# Side-chain swaps in a minibinder against a SnoaL-like domain-containing protein

The target is a SnoaL-like domain-containing protein.

Target sequence: MASVTELVKRYYTTVDAGDAGATSALFAADASYDRPGYPTMVGQQITDFYHGERVIESGAHSLQEIIVDGDRASSRGVFSGRLKDGSETSVGFADFFLFDTEGLIAERTTYFYQAAV

Starting binder sequence: SMKEKIIKALIKREKELEKKLRNYLERIFIGKASGGDKKEIKELEKEARKTLKELQAVEMMIAILINP

Structure prediction before any mutation:
């Protein structure tokens, strides 16, 4: 079985590839996902979210830290993305994961941040 | 798409606010380094804080819309 660190990295590699089917398949069937801008998404709502409109032509999560405790992990870093017209944007993120015994994401919670002055 | 247009406008505003904030911070630094007027420095700090607050709101809106 892949380590929890490897499961976290697989999530970001998969979502950065833009493959909605592969990304949603990383979640348990009854998983929950909390993030800004949405009520808590459960089950099929997560699949629908990843198949929704994506305006970033290309992007990548750059991981700065992963901390693991058993089947739970936290990660943080910076997402950098590029729109079709060449515009670039970035945002700091933190994620909290719970993995089930099969290595699927049971819970994901996302926060965004910007640097304090 | 409308979403894409909104994000592009937000990115433009973000860049404007970053430039404005950098200008305030440079002026504060120079003022403190040269023993400048403490009241003027305090006013610049107030303006920098307002600018940062707007920048943070714009950055959050971008993050919500781009679905990282």
């Amino acid at each position: 079985m892949a380590s929890v660190t490897e499961l976290v990295k697989r999530y970001y590699t998969t979502v950065d590839a833009g493959d909605a089917g592969a990304t949603s398949a990383l979640f348990a069937a009854d998983a929950s996902y909390d993030r800004p801008g949405y009520p808590t998404m459960v089950g099929q709502q997560i699949t629908d979210f990843y198949h929704g409109e994506r305006v970033i032509e290309s992007g990548a999560h750059s991981l700065q830290e992963i901390i693991v405790d058993g089947d739970r992990a936290s990660s943080r870093g910076v997402f950098s993305g590029r729109l079709k017209d060449g515009s670039e944007t970035s945002v700091g993120f933190a994620d909290f994961f719970l993995f089930d015994t099969e290595g699927l994401i049971a819970e994901r919670t996302t926060y965004f941040y910007q640097a304090a002055v | 798409s409308m979403k894409e247009k909104i994000i592009k406008a937000l990115i433009k505003r973000e860049k404007e606010l970053e430039k404005k904030l950098r200008n305030y911070l440079e002026r504060i630094f120079i003022g403190k380094a040269s023993g400048g007027d403490k009241k003027e420095i305090k006013e610049l700090e107030k303006e920098a804080r307002k600018t940062l607050k707007e920048l943070q709101a714009v950055e959050m809106m971008i993050a919500i819309l781009i679905n990282p």

All structures and outcomes here are computational predictions, and none is an experimental measurement.

## 1. What happens with arginine in place of both Ile11 and Gln56 of the binder?

In the starting design, our first reference, Ile11 on helix 1 rests against target Leu83 and Thr89. Gln56 on helix 2 touches target Gln114 and hydrogen-bonds to it through the backbone.

The mutant ranks far lower, and the model cannot place it reliably. A charge beside a nonpolar leucine may be costly, but either swap could be responsible.

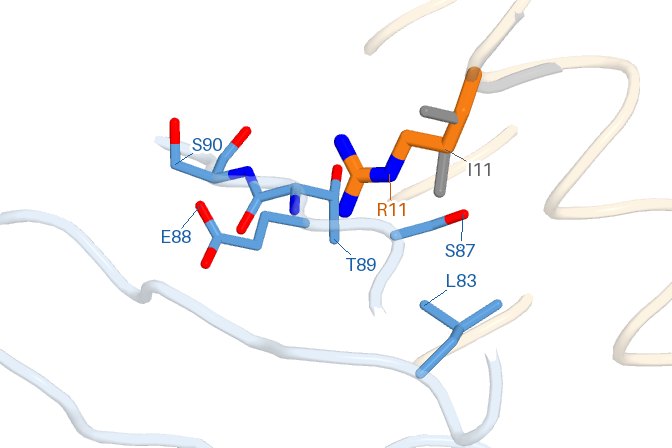
Arginine in place of Ile11, overlaid on the reference pose near target Leu83 and Thr89, with the old side chain gray, the new one orange and target residues blue. The close-ups each come from a single predicted structure, whose polar contacts are dashed; only those that persist from model to model count as bonds in the text.

## 2. What does tryptophan do in place of both Ala63 and Pro68?

Ala63 on helix 2 lies against target Val91 and Phe112. Pro68, the binder's last residue, touches those and target Phe79.

By the model, this mutant is much less likely to bind, and no dependable pose emerges. The bulky rings probably exceed the room available at one or both sites.

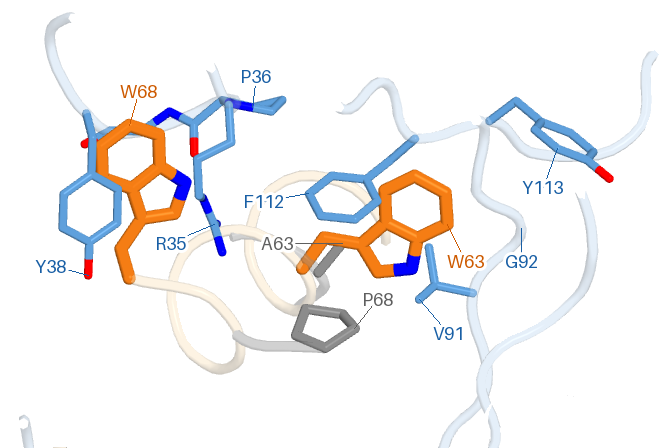
Tryptophan in place of Ala63 and Pro68, overlaid on the reference pose near target Arg35, Val91 and Phe112.

## 3. How about lysine in place of Glu18 and glutamine in place of Glu59?

Glu18 on helix 1 has no lasting contact with the target, while Glu59 on helix 2 meets target Gln114.

The mutant ranks higher and becomes the reference. Lys18 reaches target Ala116, and Gln59 keeps the old contact while hydrogen-bonding to the backbone of target Ala115. Binder Leu55 also meets target Ala116, though some contacts elsewhere are lost. An amide can donate a hydrogen bond where a carboxylate cannot, which may suit this target loop, but the two swaps' effects cannot be separated.

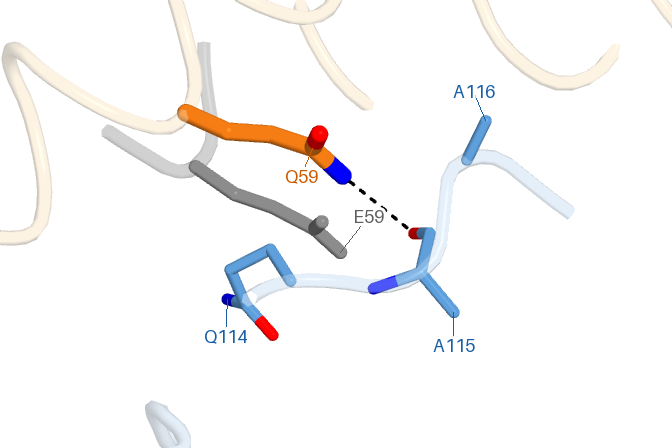
Glutamine in place of Glu59, beside target Gln114, Ala115 and Ala116.

## 4. What follows from histidine in place of Lys3 and tyrosine in place of Leu55?

Lys3, early in helix 1, lies against target Glu53 and Val55. Leu55 on helix 2 touches target Ala116.

This pair ranks lower, with a pose too uncertain to interpret. Losing a positive charge near the glutamate could matter, as could crowding by the tyrosine.

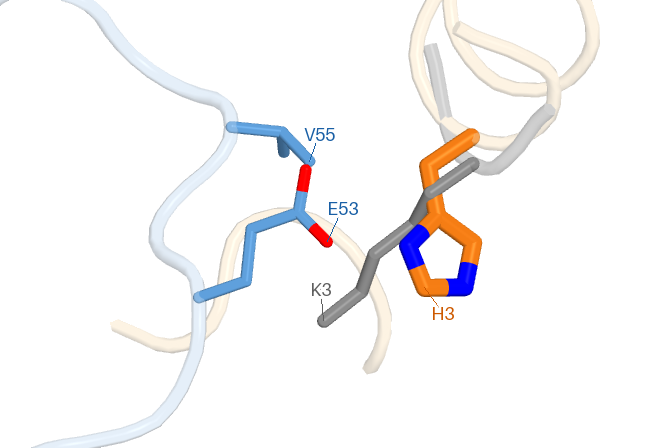
Histidine in place of Lys3, near target Glu53 and Val55.

## 5. How does valine fare in place of Ile7?

Ile7 on helix 1 contacts a nonpolar patch formed by target Val55 and Leu83.

The model finds this mutant more likely to bind, so it is the new reference. Val7 keeps only the contact with target Leu83, but its neighbors gain. Lys3 hydrogen-bonds to the backbone of target Glu53, Glu4 forms a salt bridge with target Lys84, and Ile11 regains target Leu83. The shorter side chain may let the helix settle more comfortably.

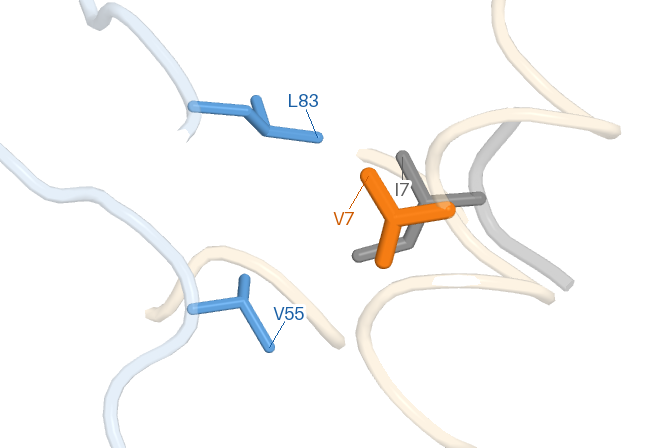
Valine in place of Ile7, with target Val55 and Leu83.

## 6. What comes of methionine in place of Leu21 and alanine in place of Ile66?

Leu21 on helix 1 touches target Val117. Ile66, at the end of helix 2, nestles among target Val55, Ile56, Phe79 and Thr89.

The mutant ranks lower than the reference. Met21 only grazes target Val117, and Ala66 retains just target Ile56. Lost nonpolar packing is the likely cause, and both sites lose some.

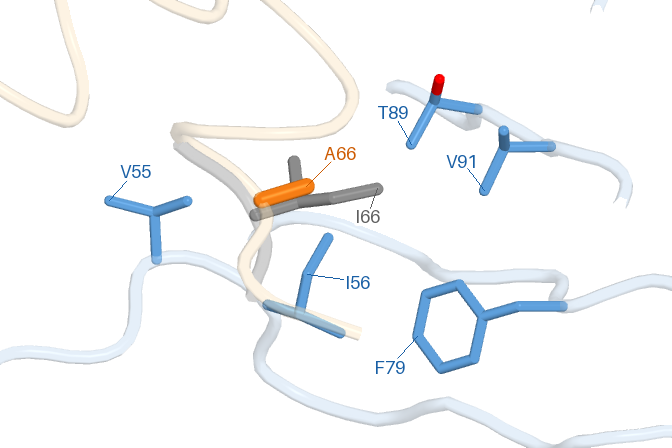
Alanine in place of Ile66, among target Val55, Ile56, Phe79 and Thr89.

## 7. What is the effect of isoleucine in place of Lys3?

In the reference, Lys3 touches target Glu53 and Val55 and hydrogen-bonds to the glutamate's backbone.

The ranking is about the same, and the reference stays. Ile3 keeps only the contact with target Val55, which suggests that the lysine's polar contact is dispensable.

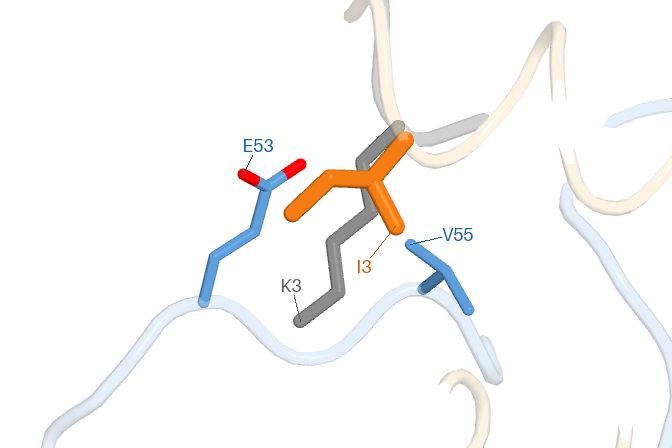
Isoleucine in place of Lys3, beside target Glu53 and Val55.

## 8. What about tyrosine in place of Leu25?

Leu25 on helix 1 only brushes target Val117.

By the model, the mutant is about as likely to bind as the reference, and it is not kept. Tyr25 does settle against that valine, but a small contact at the edge of the interface seems to add little.

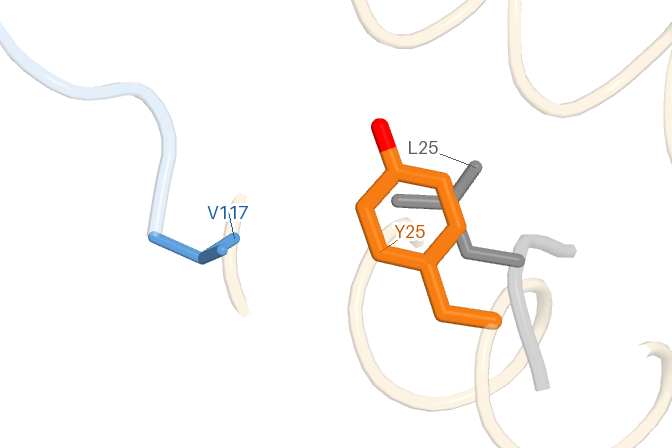
Tyrosine in place of Leu25, near target Val117.

## 9. How does the binder do with methionine in place of both Ala63 and Ile66?

Ala63 faces target Val91 and Phe112. One helical turn along, Ile66 contacts target Val55, Ile56, Phe79 and Thr89.

This mutant ranks much lower, and its position on the target is unresolved. Methionine preserves the nonpolar character, so length or shape is the likelier problem, at either site or both.

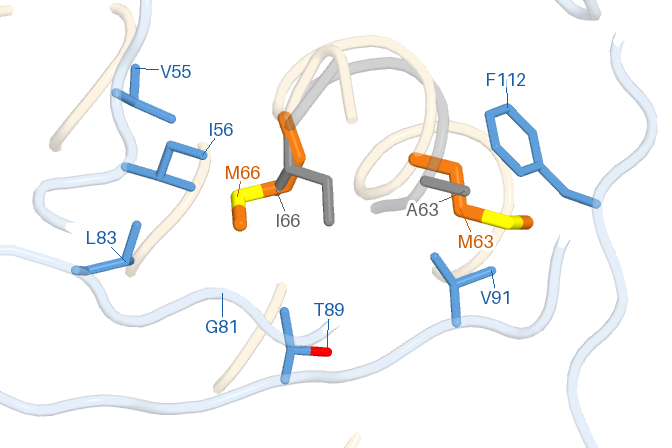
Methionine in place of Ala63 and Ile66, with target Val55, Ile56, Thr89, Val91 and Phe112.

## 10. What do tryptophan in place of Glu4 and methionine in place of Ile64 do?

Glu4 on helix 1 touches target Val55 and forms a salt bridge with target Lys84. Ile64 on helix 2 lies on target Pro36 and Gly37.

The mutant ranks about level with the reference, which is retained. Trp4 rests on target Lys84 and Asp85. Met64 keeps the loop contacts and gains a backbone hydrogen bond to target Arg35, while binder Pro68 loses its own. Gains and losses may roughly cancel.

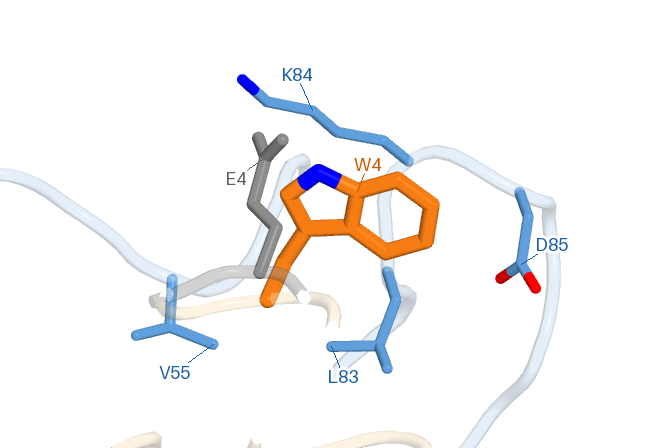
Tryptophan in place of Glu4, near target Val55, Leu83, Lys84 and Asp85.

## 11. Where does tyrosine in place of Leu65 rank?

Leu65, late in helix 2, scarcely reaches target Val55.

It ranks about the same, so leucine stays. Tyr65 makes no more contact than the leucine does, suggesting that this side chain points mostly away from the target.

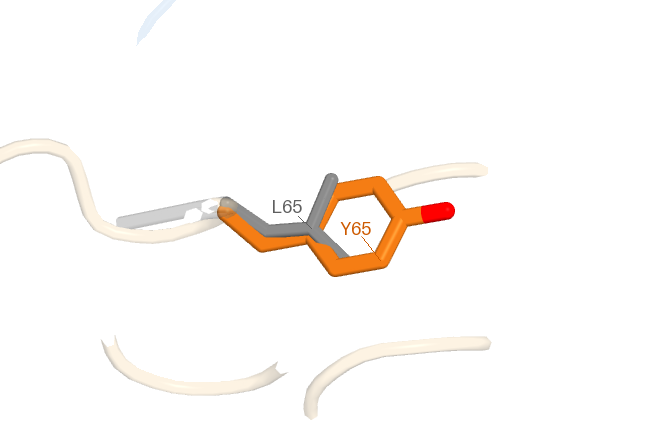
Tyrosine in place of Leu65, with no target residue near enough to draw.

## 12. What happens with threonine in place of Ser34 and tyrosine in place of Asn67?

Ser34 on helix 1 makes no consistent target contact. Asn67, in the tail after helix 2, touches target Phe49.

The mutant is more likely to bind, by the model, and both swaps pass into the reference. Thr34 remains off the interface. Tyr67 packs among target His61, Phe79, Phe93, Thr110 and Phe112. It hydrogen-bonds to target His61, Asp95 and Arg108, and through its backbone to target Arg35. A ring tipped with a hydroxyl seems well matched to this aromatic pocket with polar partners, although this mutant alone cannot divide the credit.

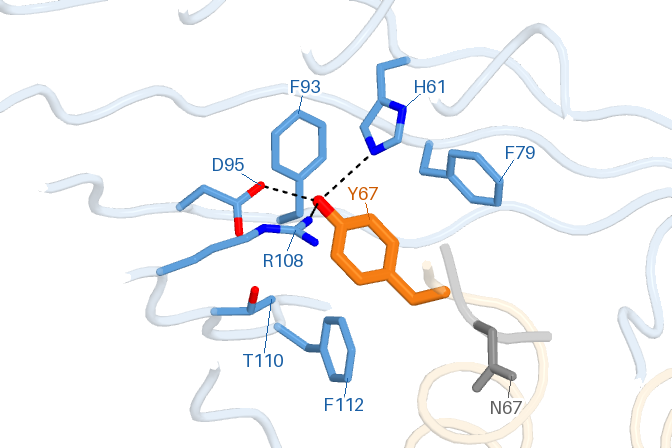
Tyrosine in place of Asn67, among target His61, Phe79, Phe93, Asp95, Arg108 and Phe112.

## 13. How does isoleucine compare in place of Tyr67?

Tyr67 occupies the aromatic pocket on the target's strands, bonding to target His61, Asp95 and Arg108.

With this single swap, the design ranks lower. Ile67 keeps the backbone bond to target Arg35 and touches target Phe79, Val91 and Phe112, but the side-chain hydrogen bonds disappear. Nonpolar bulk alone apparently cannot replace tyrosine's reach and hydroxyl.

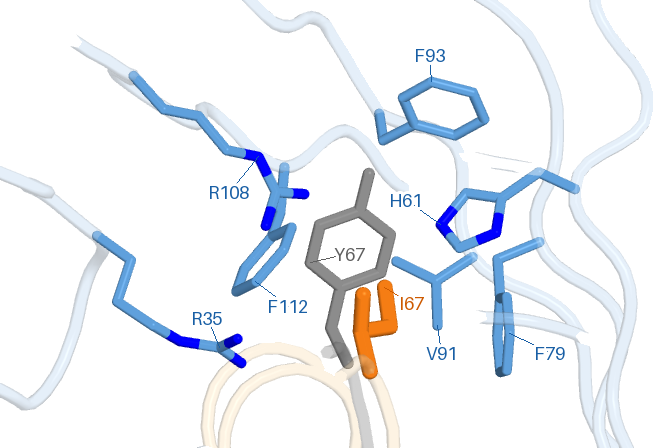
Isoleucine in place of Tyr67, with target Arg35, His61, Phe79, Val91 and Phe112.

## 14. What results from isoleucine in place of both Ala63 and Leu65?

Ala63 sits against target Val91 and Phe112, while Leu65 skims target Val55.

The model rates this mutant less likely to bind. Ile63 keeps the alanine's partners and gains a backbone bond to target Arg35, and Ile65 now rests on target Val55. However, binder Met60 leaves target Phe112, and binder Ile64 loses its bond to target Arg35. A branched residue at 63 may nudge the helix aside, though that swap is not tested alone.

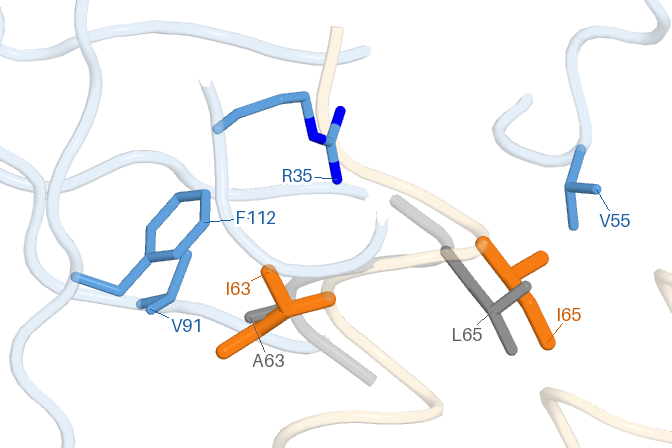
Isoleucine in place of Ala63 and Leu65, near target Arg35, Val55, Val91 and Phe112.

## 15. What does methionine do in place of Arg22?

Arg22 on helix 1 leans on target Val117.

The predicted likelihood of binding is essentially unchanged, and arginine stays. Met22 makes the same contact, so the valine probably needs only a stretch of nonpolar chain, which either residue supplies.

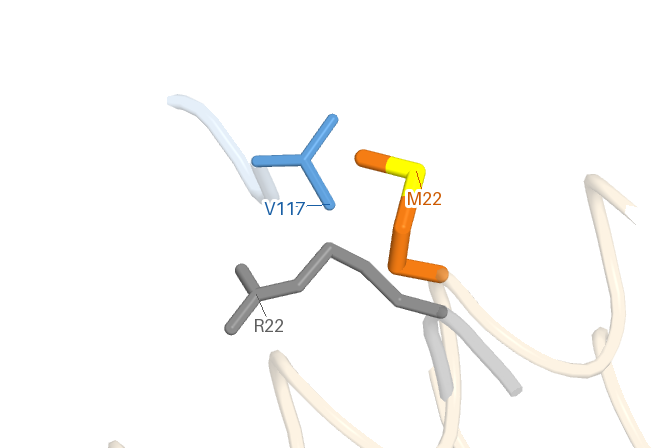
Methionine in place of Arg22, beside target Val117.

## 16. How about methionine in place of Glu4 and glycine in place of Tyr67?

Glu4 touches target Val55 and pairs with target Lys84, while Tyr67 packs and hydrogen-bonds in the aromatic pocket.

This combination ranks lower. Met4 contacts target Val55, Leu83 and Lys84 without a salt bridge, and Gly67 keeps only the backbone bond to target Arg35. The emptied pocket is the likelier cause, since mutant 10 gives up the same salt bridge and holds its rank.

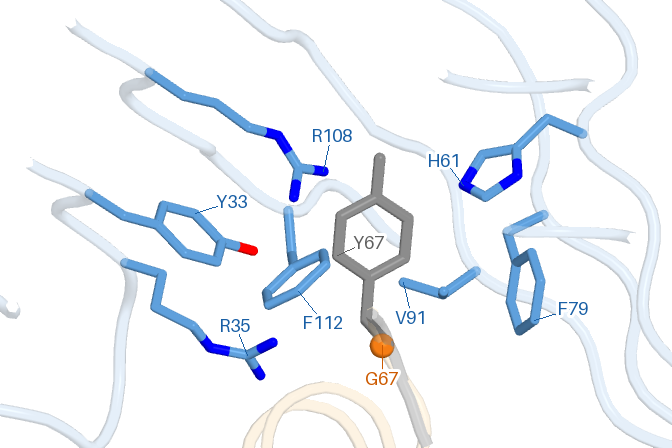
Glycine in place of Tyr67, with target Arg35, His61, Phe79, Arg108 and Phe112.

## 17. How does phenylalanine fare in place of Ile11?

Ile11 lies against target Leu83 and Thr89.

By the model, the mutant is less likely to bind. Phe11 keeps those partners and adds target Ser87, but binder Lys8 loses its packing against target Asp85, and binder Ile62 parts from target Thr89. The larger ring may make room for itself at its neighbors' expense.

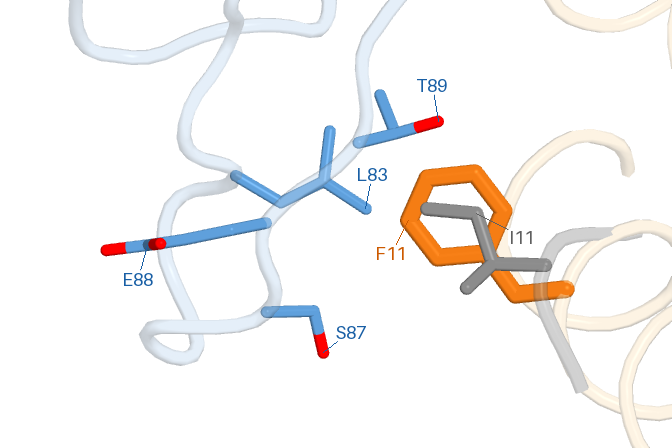
Phenylalanine in place of Ile11, near target Leu83, Ser87, Glu88 and Thr89.

## 18. What follows from alanine in place of Ile11 and valine in place of Tyr67?

Ile11 covers target Leu83 and Thr89, and Tyr67 reaches across the pocket to target His61, Asp95 and Arg108.

The pair ranks lower than the reference. Ala11 hardly reaches target Leu83. Val67 touches target Phe79, Val91 and Phe112 and keeps the backbone bond to target Arg35, but its side chain cannot hydrogen-bond. Binder Pro68 also loses bonds to target Tyr33 and Tyr50. Both shortened side chains could contribute.

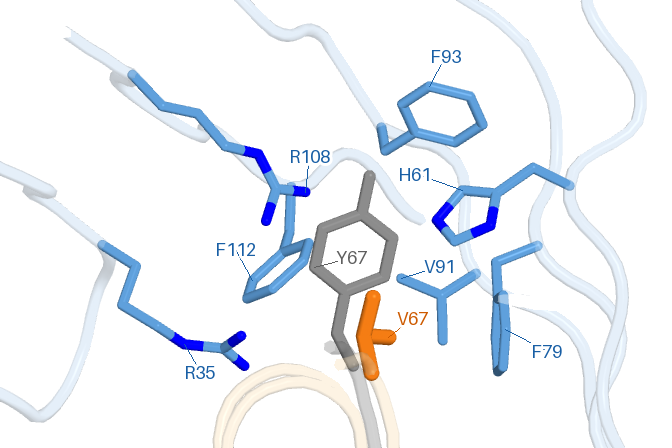
Valine in place of Tyr67, among target Arg35, His61, Phe79, Val91 and Phe112.

## 19. What is the effect of glutamine in place of Glu4?

Glu4 rests on target Val55 and Lys84, forming a salt bridge with the latter.

The mutant ranks about the same, and the reference stands. Gln4 preserves the packing without the charge, so the salt bridge seems to contribute little, as is common for ion pairs exposed to water.

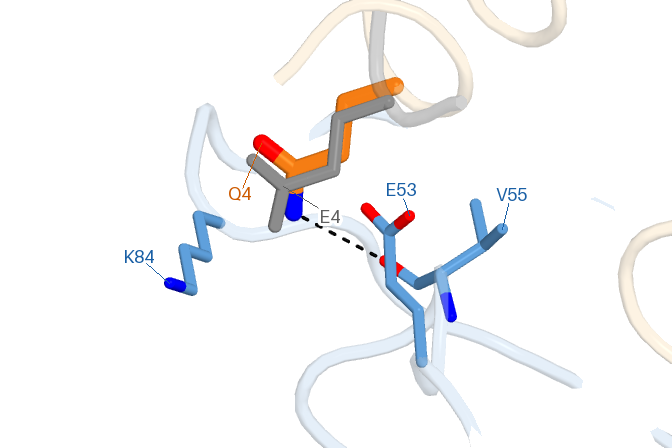
Glutamine in place of Glu4, beside target Glu53, Val55 and Lys84.

## Which design ranks highest overall?

Mutant 12 does, ranking far higher than the start, with a confidently predicted interface. It carries valine in place of Ile7, lysine in place of Glu18, threonine in place of Ser34, glutamine in place of Glu59 and tyrosine in place of Asn67.

Final binder sequence: SMKEKIVKALIKREKELKKKLRNYLERIFIGKATGGDKKEIKELEKEARKTLKELQAVQMMIAILIYP

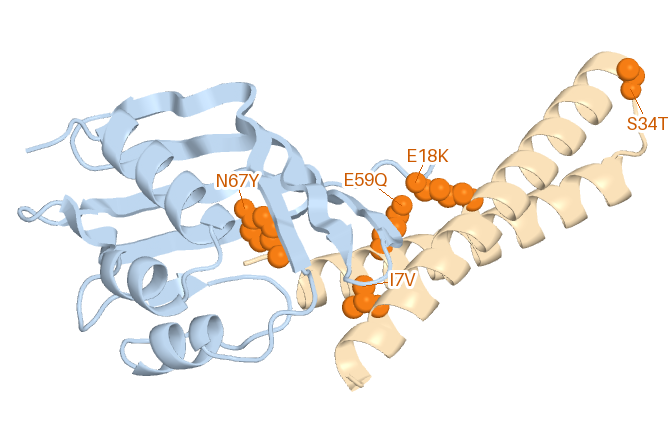
The whole final complex, with the target pale blue, the binder pale orange and the side chains that differ from the start shown as orange spheres.

## What does this target want from a binder?

The predictions favor a tail that fills the target's aromatic pocket and satisfies its polar groups. Tyrosine at binder position 67 does both, and every mutant that replaces it ranks lower. Beside it, the backbone of binder Pro68 hydrogen-bonds to target Tyr11, Tyr33, Tyr50 and Arg108.

On helix 2, the favored pattern is a small Ala63 against target Val91 and Phe112, a branched nonpolar Ile66 against target Ile56 and Phe79, and Gln59 bonding to the backbone of target Ala115. These preferences are less certain because they come from paired swaps. On helix 1, single swaps favor modest aliphatic residues near target Leu83: valine over isoleucine at 7, and isoleucine over phenylalanine at 11.

Binder positions 3, 4, 22, 25 and 65 each accept a different side chain with little predicted effect. The predictions argue against removing Tyr67, and probably against enlarging Ala63, trimming Ile66 or putting a charge at 11. An added contact seems worth little if it displaces the contacts around it.